A phenylalanine flanked by valine and proline marks one loop of the target, a DUF3168 domain-containing protein from Pedobacter. That loop, its neighbors and a helical stretch formed the site for a 114-residue nanobody. All structures and binding effects described here were computed, and none was measured in a laboratory.

Target sequence: MSYSSIEIVNVLNQTIANSILMSDAQRPNGSIYKDERPTGSVLEDLVILALSFDREDVQQGVLKLNIYVPNLVFPDRPEDKYLPDTVRMLYLSRLANTALGEGEEIWDPSGKFCFEILMDKIEHNEAREHYVSFDIQFYAIN

Starting nanobody: DVQLQESGGGLVQAGGSLRLSCAASGSVSSFHYMGWWRQAPGKEREFVARIFSDGSTNLADSVKGRFTISIDSAENTLALQMNRLKPEDTAVYYCFANRDAQYWGQGTQVTVSS

In silico complex, binder last:
């Protein structure tokens, strides 16, 4: 009866893939991945993670969407390898917010899955790769 | 392996115009985007404008309405048309391209006198 985390992630993946986030003229140039992107990627990849969910009649939980943006490296400061490209990150943050409802609920075509961005922020991983990170509340019926 | 070379910088009076060009050793249409960054003395390098392979653009708020970024595929160059220049536009302007790596030009000086 309840949906698996993989099924929920697949629905969000498809929702993003069909949105202006991936069709806009200035879209991220990478691909959408579940859990991990290729090691050493220099592209603007999207990664979807499942953080939590329940198994009630109306399933709910939290997904994370990370949009990676390559660090800037200026030739006169080659030792500064971890400078975030905040101009590009801000643009992609706004595009993603627009694509995913501008803070309102959006529904998949089946009407069974609902997503809502809770918050976003700039983060980095242990390798100092920077990304815009979104916490996304979901609801799934049945 | 990609080389970028700027030209067109110089000294100009406030209110005047300049056109910067950036020649690329690879096809300008092969990049995800190209653009211009600038750095004034004692300041951090800042974004000015970028153009994507489909021709869409972004400009910094400080130059919006005054600067235009374009690609000339026939000449294989990136251009920045700068109108109504202000003393605050005085900086070294760097051509930038993004594809499989980040590529930078050597920079061209723009000086706007009041």
């Amino acid at each position: 009866m309840s949906y698996s985390s993989i099924e929920i992630v697949n629905v969000l993946n498809q929702t993003i893939a069909n949105s202006i986030l991936m069709s806009d003229a200035q879209r991220p140039n990478g691909s959408i991945y579940k859990d991990e992107r290729p090691t050493g990627s220099v592209l603007e990849d999207l990664v979807i993670l499942a953080l939590s969910f329940d198994r009630e009649d109306v399933q709910q939980g939290v997904l994370k969407l990370n949009i990676y943006v390559p660090n800037l490296v200026f030739p006169d400061r080659p030792e500064d390898k971890y400078l975030p490209d905040t101009v590009r990150m801000l643009y992609l943050s706004r595009l993603a917010n627009t694509a995913l409802g501008e803070g309102e609920e959006i529904w998949d075509p089946s009407g069974k899955f609902c997503f809502e961005i809770l918050m976003d922020k700039i983060e980095h991983n242990e390798a100092r790769e920077h990304y815009v990170s979104f916490d996304i509340q979901f609801y799934a019926i049945n | 392996d990609v080389q970028l070379q700027e030209s067109g910088g110089g000294l100009v009076q406030a209110g005047g115009s300049l056109r910067l060009s950036c020649a690329a050793s690879g096809s300008v249409s092969s990049f995800h985007y190209m653009g211009w960054w600038r750095q004034a003395p004692g300041k951090e390098r800042e974004f000015v404008a970028r153009i994507f392979s489909d021709g869409s653009t972004n400009l910094a708020d400080s130059v919006k309405g005054r600067f235009t970024i374009s690609i000339d595929s026939a000449e294989n160059t990136l251009a920045l048309q700068m109108n109504r220049l202000k003393p605050e536009d005085t900086a070294v302007y760097y051509c930038f391209a993004n594809r499989d790596a980040q590529y930078w030009g050597q920079g061209t000086q723009v000086t706007v006198s009041s």

Numbering runs sequentially along each chain, not by an antibody scheme. Initially, the nanobody's framework residues W37, R45 and W104 surrounded that phenylalanine, target F74, while binder F47 lay against target V87. CDR1 reached target N29, CDR2 faced A25, Q26 and R88, and CDR3 ran along N71 to V73. Each candidate was built on the best design so far, called the parent.

## Candidate 1: S56T/N58S

For S56T/N58S, binding was expected to be weaker than the parent's. In CDR2, N58 had hydrogen-bonded to target Q26, which the shorter serine only brushed. Position 56 stayed marginal either way, so the lost bond was the likelier cause.

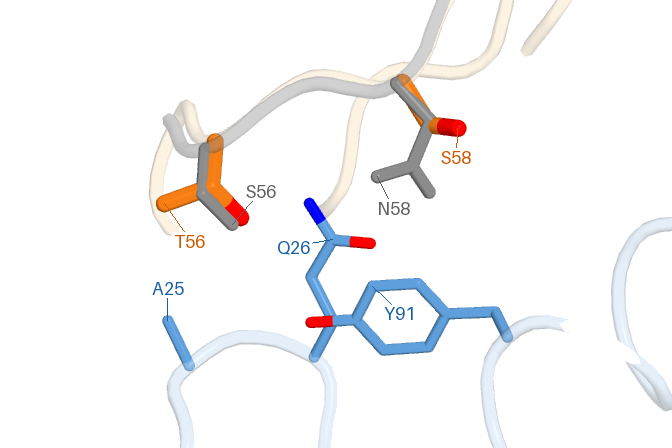
S56T/N58S near target A25, Q26 and Y91, with old side chains gray, new ones orange and target residues blue. These views use one predicted model apiece and draw its polar contacts as dashes; the text counts only contacts that most of the models share.

## Candidate 2: R50K/F52P

Applied to the parent, R50K/F52P strongly disfavored predicted binding. The variant could not be placed reliably on the target. In the parent's CDR2, R50 sat near the like-charged target R88, and F52 rested against Q26 and R88. Proline removes that ring and constrains the backbone, either of which could have hurt.

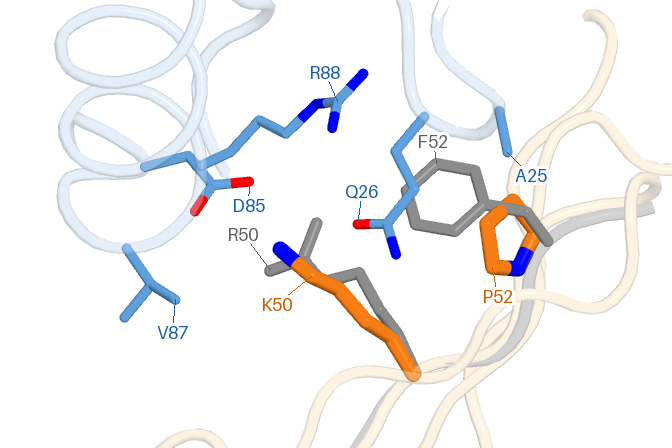
R50K/F52P overlaid on the parent's pose, near target Q26, D85 and R88.

## Candidate 3: F96Y/N98Y/D100E

With F96Y/N98Y/D100E, predicted affinity went up. In CDR3, N98 had made no lasting contact, whereas Y98 nestled against target N29, E44 and P70 and hydrogen-bonded to N29 and the V42 backbone. Tyrosine suits such a partly polar surface, offering both a broad ring and a hydroxyl. Position 96 stayed off the target and 100 still grazed V42, so Y98 probably mattered most, though it was not tested alone. This became the parent.

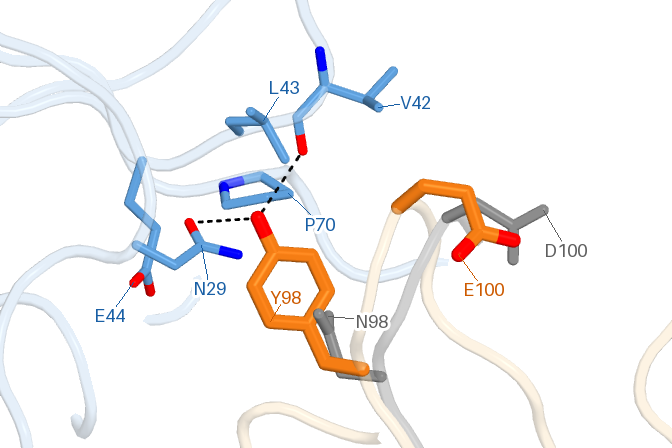
N98Y/D100E beside target N29, V42, E44 and P70.

## Candidate 4: Y33S/T57S

Once Y33S/T57S was introduced, the nanobody became a tighter predicted binder. Y33 in CDR1 had skimmed target E44, D85 and R88, and serine withdrew from them. Position 57 in CDR2 remained at the edge of Q26. These contacts did not explain the gain. Both mutations were carried forward, and in this new parent binder R50 formed a salt bridge with target D85, S56 hydrogen-bonded to Q26, and H32 to the R27 backbone.

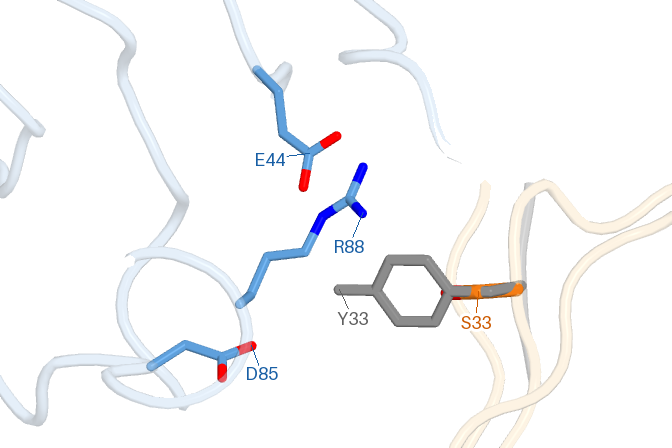
Y33S near target E44, D85 and R88.

## Candidate 5: S56A/S57N/N58D

We would expect S56A/S57N/N58D to bind much more weakly than the parent. Binder S56 and N58 had both hydrogen-bonded to target Q26. A56 kept only nonpolar contact, D58 merely brushed Q26 and Y91, and position 57 stayed peripheral. Leaving the glutamine's amide without these partners plausibly caused the drop.

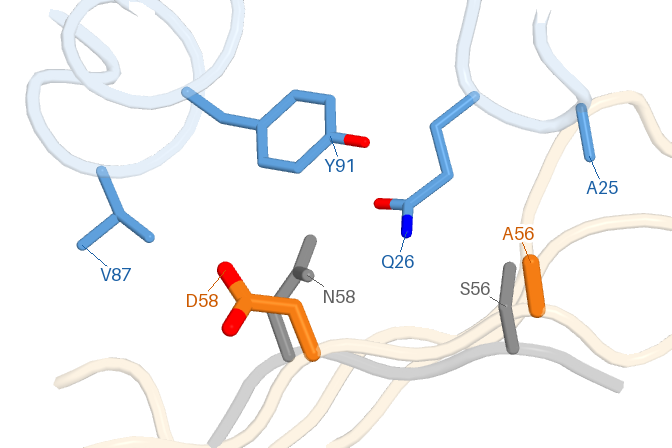
S56A and N58D around target Q26 and Y91.

## Candidate 6: D54K/Q102H

In the model, D54K/Q102H disfavored binding. Binder Q102 in CDR3 had hydrogen-bonded to the backbone of target N71 and V73. The stiffer histidine kept N71 and leaned on L72, but lost V73. K54 touched target A25 as aspartate had, and S56 settled against Q26. The lost bond may have been responsible, although the charge reversal could also have contributed.

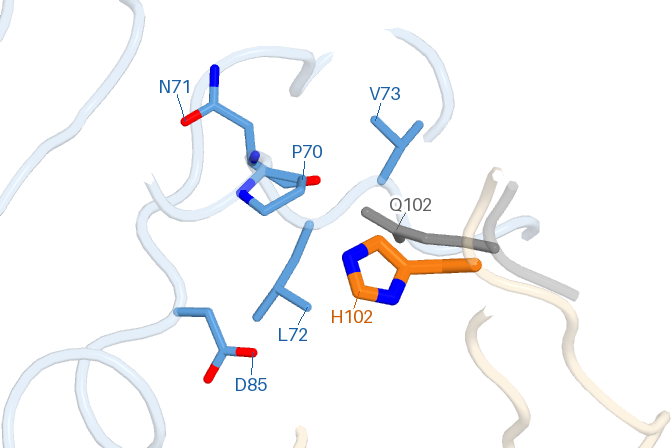
Q102H beside target N71, L72 and V73.

## Candidate 7: R50S/D54E/Y98L

For R50S/D54E/Y98L, predicted affinity fell sharply. No dependable complex emerged. Serine could not reproduce the salt bridge from binder R50 to target D85, and leucine lacked the hydroxyl and ring that Y98 had presented to N29 and its neighbors. Both changes seemed more disruptive than lengthening the acid beside A25.

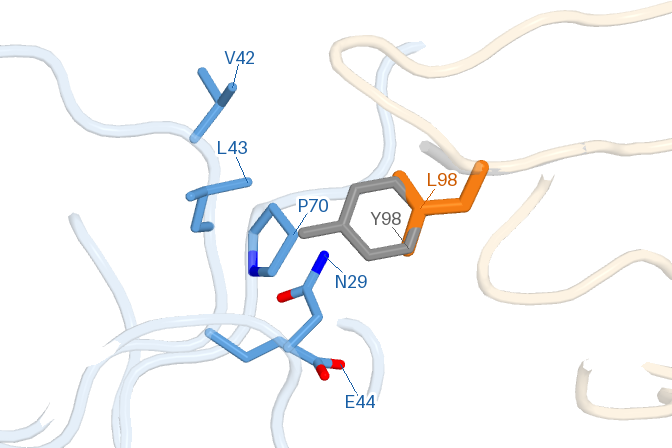
Y98L overlaid on the parent's pose, near target N29, V42, E44 and P70.

## Candidate 8: F52Y/S57T

With F52Y/S57T in place, the nanobody became a far weaker predicted binder. Y52 retained phenylalanine's contacts with target Q26 and R88 and added a hydrogen bond to R88, while the restored T57 still grazed Q26. The contacts left the loss unexplained: an extra hydrogen bond need not mean a better design.

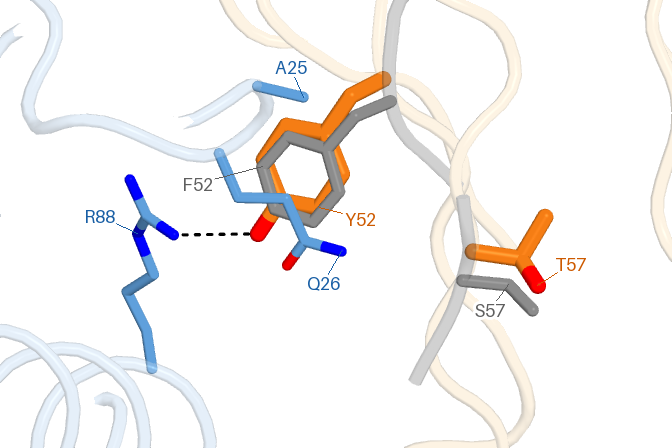
F52Y/S57T near target A25, Q26 and R88.

## Candidate 9: D54N/S56G/Y98D

Binding of D54N/S56G/Y98D was expected to fall below the parent's. N54 gained a hydrogen bond to the target's A25 backbone, but G56 gave up the bond to Q26, and binder H32 lost its bond to R27. The short D98 made none of tyrosine's contacts and may have been repelled by target E44. These losses apparently outweighed the gain.

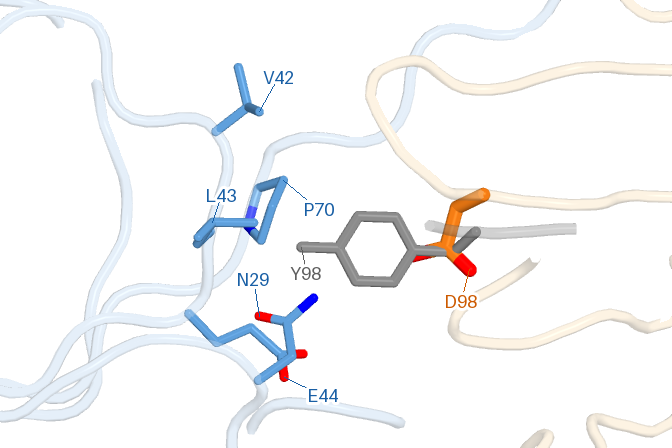
Y98D near target N29, V42, E44 and P70.

## Candidate 10: H32N/E100I

Applied to the parent, H32N/E100I weighed heavily against predicted binding. The variant's position on the target was uncertain. Binder H32 had bonded to the target's R27 backbone and rested against N29, while E100 only skimmed V42. Losing the histidine ring was therefore the more obvious suspect, though the mutations were not separated.

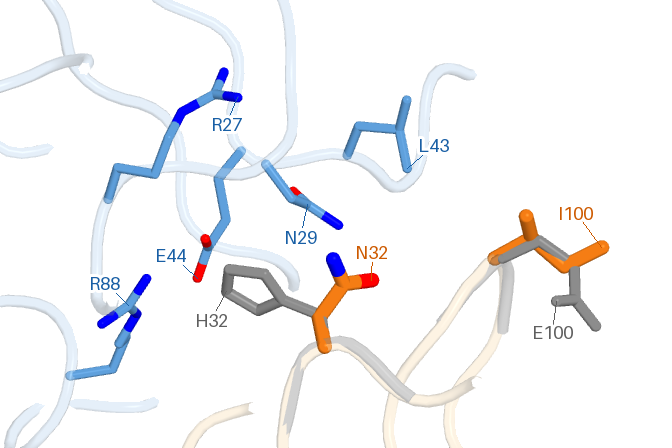
H32N/E100I overlaid on the parent's pose, near target R27, N29 and L43.

## Candidate 11: S57G/N58L/R99Y

Predicted affinity dropped steeply with S57G/N58L/R99Y. L58 traded asparagine's hydrogen bond to target Q26 for nonpolar contact with Y91. G57 and Y99 lost their predecessors' faint contacts, and binder Y98 slipped off target E44. As with serine and aspartate at 58, the missing bond to Q26 was a plausible cause.

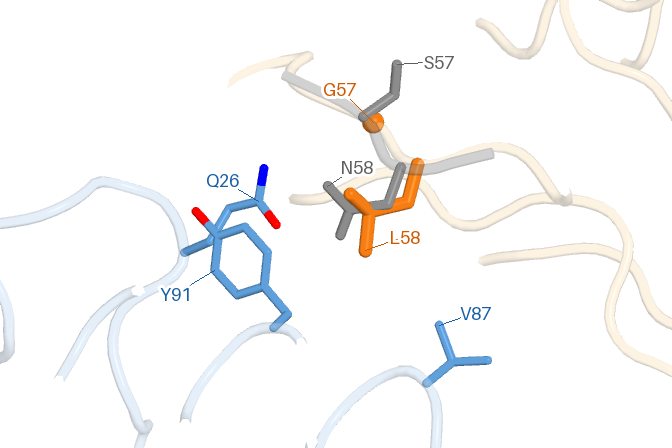
S57G and N58L near target Q26, V87 and Y91.

## Candidate 12: R50P/Y96L/Y98F

Once R50P/Y96L/Y98F was introduced, modelled binding became much weaker. No trustworthy binding geometry was found. Proline removed the charge that had paired binder R50 with target D85 and may have distorted the strand. F98 lacked tyrosine's hydrogen-bonding hydroxyl, while Y96 had had no stable contact to lose. With so much changed, the hydroxyl's own value remained unknown.

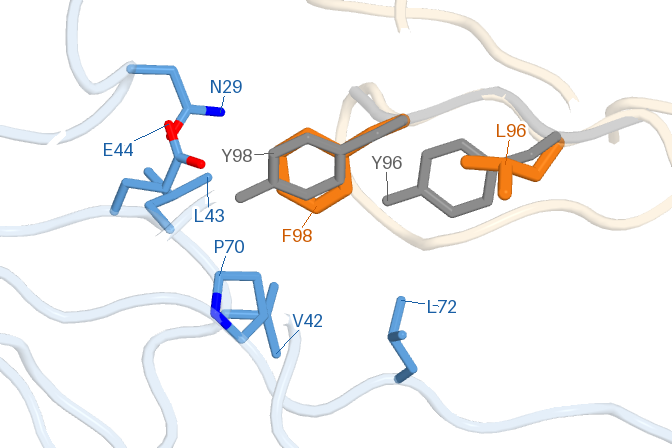
Y96L and Y98F overlaid on the parent's pose, near target N29, V42, P70 and L72.

## Candidate 13: F52L/D54M

For F52L/D54M, we would expect far weaker binding than the parent's. The model could not settle on a placement. Binder F52 had spanned target Q26 and R88, and D54 had touched A25. An aromatic face can lie along an arginine in a way that branched leucine cannot, which might explain the loss.

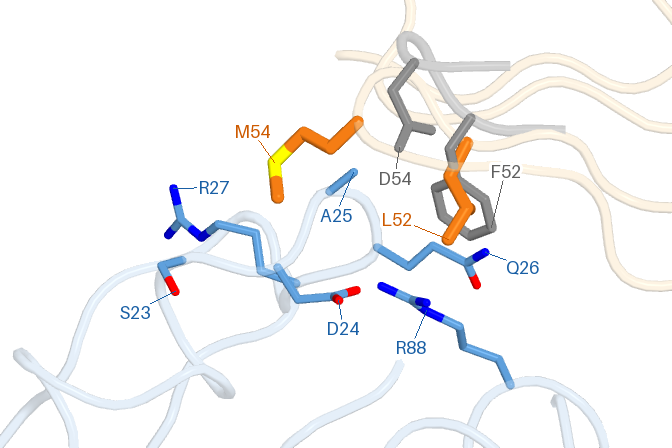
F52L/D54M overlaid on the parent's pose, near target A25, Q26 and R88.

## Candidate 14: F52L/D54Q/R99K

The combination F52L/D54Q/R99K strongly disfavored computed binding. L52 kept target Q26 but lost R88, Q54 loosened from A25, and K99 brushed V42 instead of N29 and L43. Binder H32 and S56 gained contact with L43 and Q26, respectively, but hydrogen bonds vanished from H32 to R27, N58 to Q26 and Y98 to N29. Such scattered losses suggested that the whole interface had shifted.

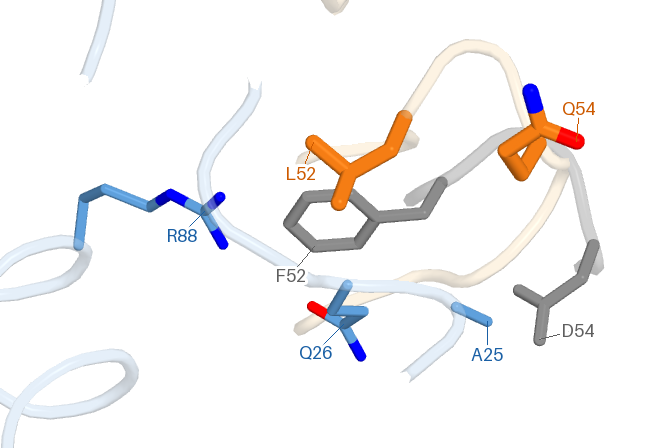
F52L and D54Q near target A25, Q26 and R88.

## Candidate 15: D54M/R99G

With D54M/R99G, predicted affinity rose. M54 kept the contact with target A25, whose methyl group may suit a nonpolar neighbor better than a charged one. G99, like arginine, only skimmed N29 and L43, but may have let CDR3 relax. Binder S56 and Q102 gained close contact with target Q26 and V73, respectively. Neither mutation could be credited alone, but the result pointed to F52L as the likelier problem in candidate 13. This became the parent.

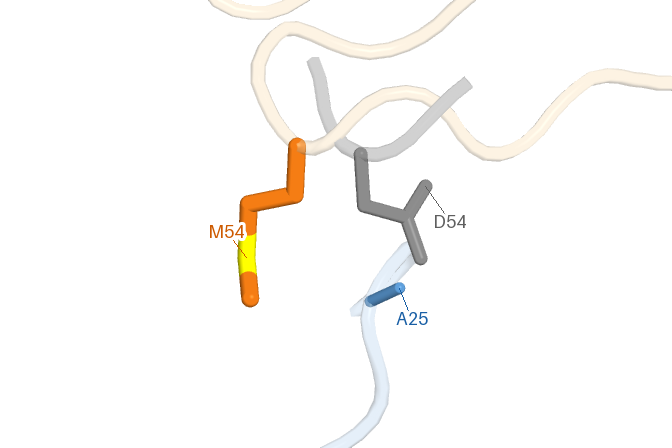
D54M beside target A25.

## Candidate 16: Y96V/Y98R

Once Y96V/Y98R was introduced, the nanobody became a much weaker predicted binder. R98 formed a salt bridge with target D85 and bonded to the P70 backbone, but gave up tyrosine's fit among N29, V42 and E44. V96 lost a light touch on L72, and binder Q102 loosened from L72 and V73, although W37 gained contact with F74. The new charge pair apparently could not compensate.

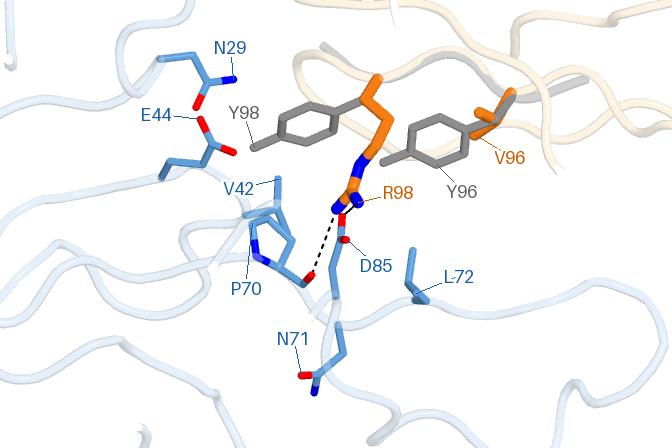
Y96V and Y98R near target N29, P70, L72 and D85.

## What the target wants

The best design was candidate 15, carrying Y33S/D54M/T57S/F96Y/N98Y/R99G/D100E. It was predicted to bind far better than the start, with a confidently modelled interface.

Final nanobody: DVQLQESGGGLVQAGGSLRLSCAASGSVSSFHSMGWWRQAPGKEREFVARIFSMGSSNLADSVKGRFTISIDSAENTLALQMNRLKPEDTAVYYCYAYGEAQYWGQGTQVTVSS

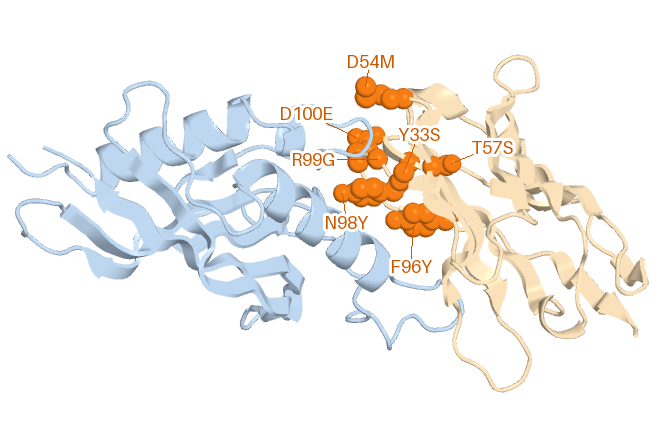
The final complex, with the target pale blue, the binder pale orange and side chains that differ from the start as orange spheres.

The predictions favored tyrosine at binder position 98, filling the surface among target N29, V42, E44 and P70, and phenylalanine at 52, against Q26 and R88. They favored small polar partners for target Q26 in S56 and N58, arginine at 50 for D85, and H32 and Q102 for bonds to the target backbone. Methionine at 54, serine at 33 and 57, and glycine at 99 accompanied gains. Framework W37, R45, F47 and W104 covered target L72, F74, P75 and V87, with R45 pairing with D76, but they were never varied.

Because mutations always came in groups, these preferences remain inferences. The predictions argued against replacing R50, F52 or Y98, stripping Q26 of its hydrogen bonds, or trading a well-fitted ring for a new salt bridge.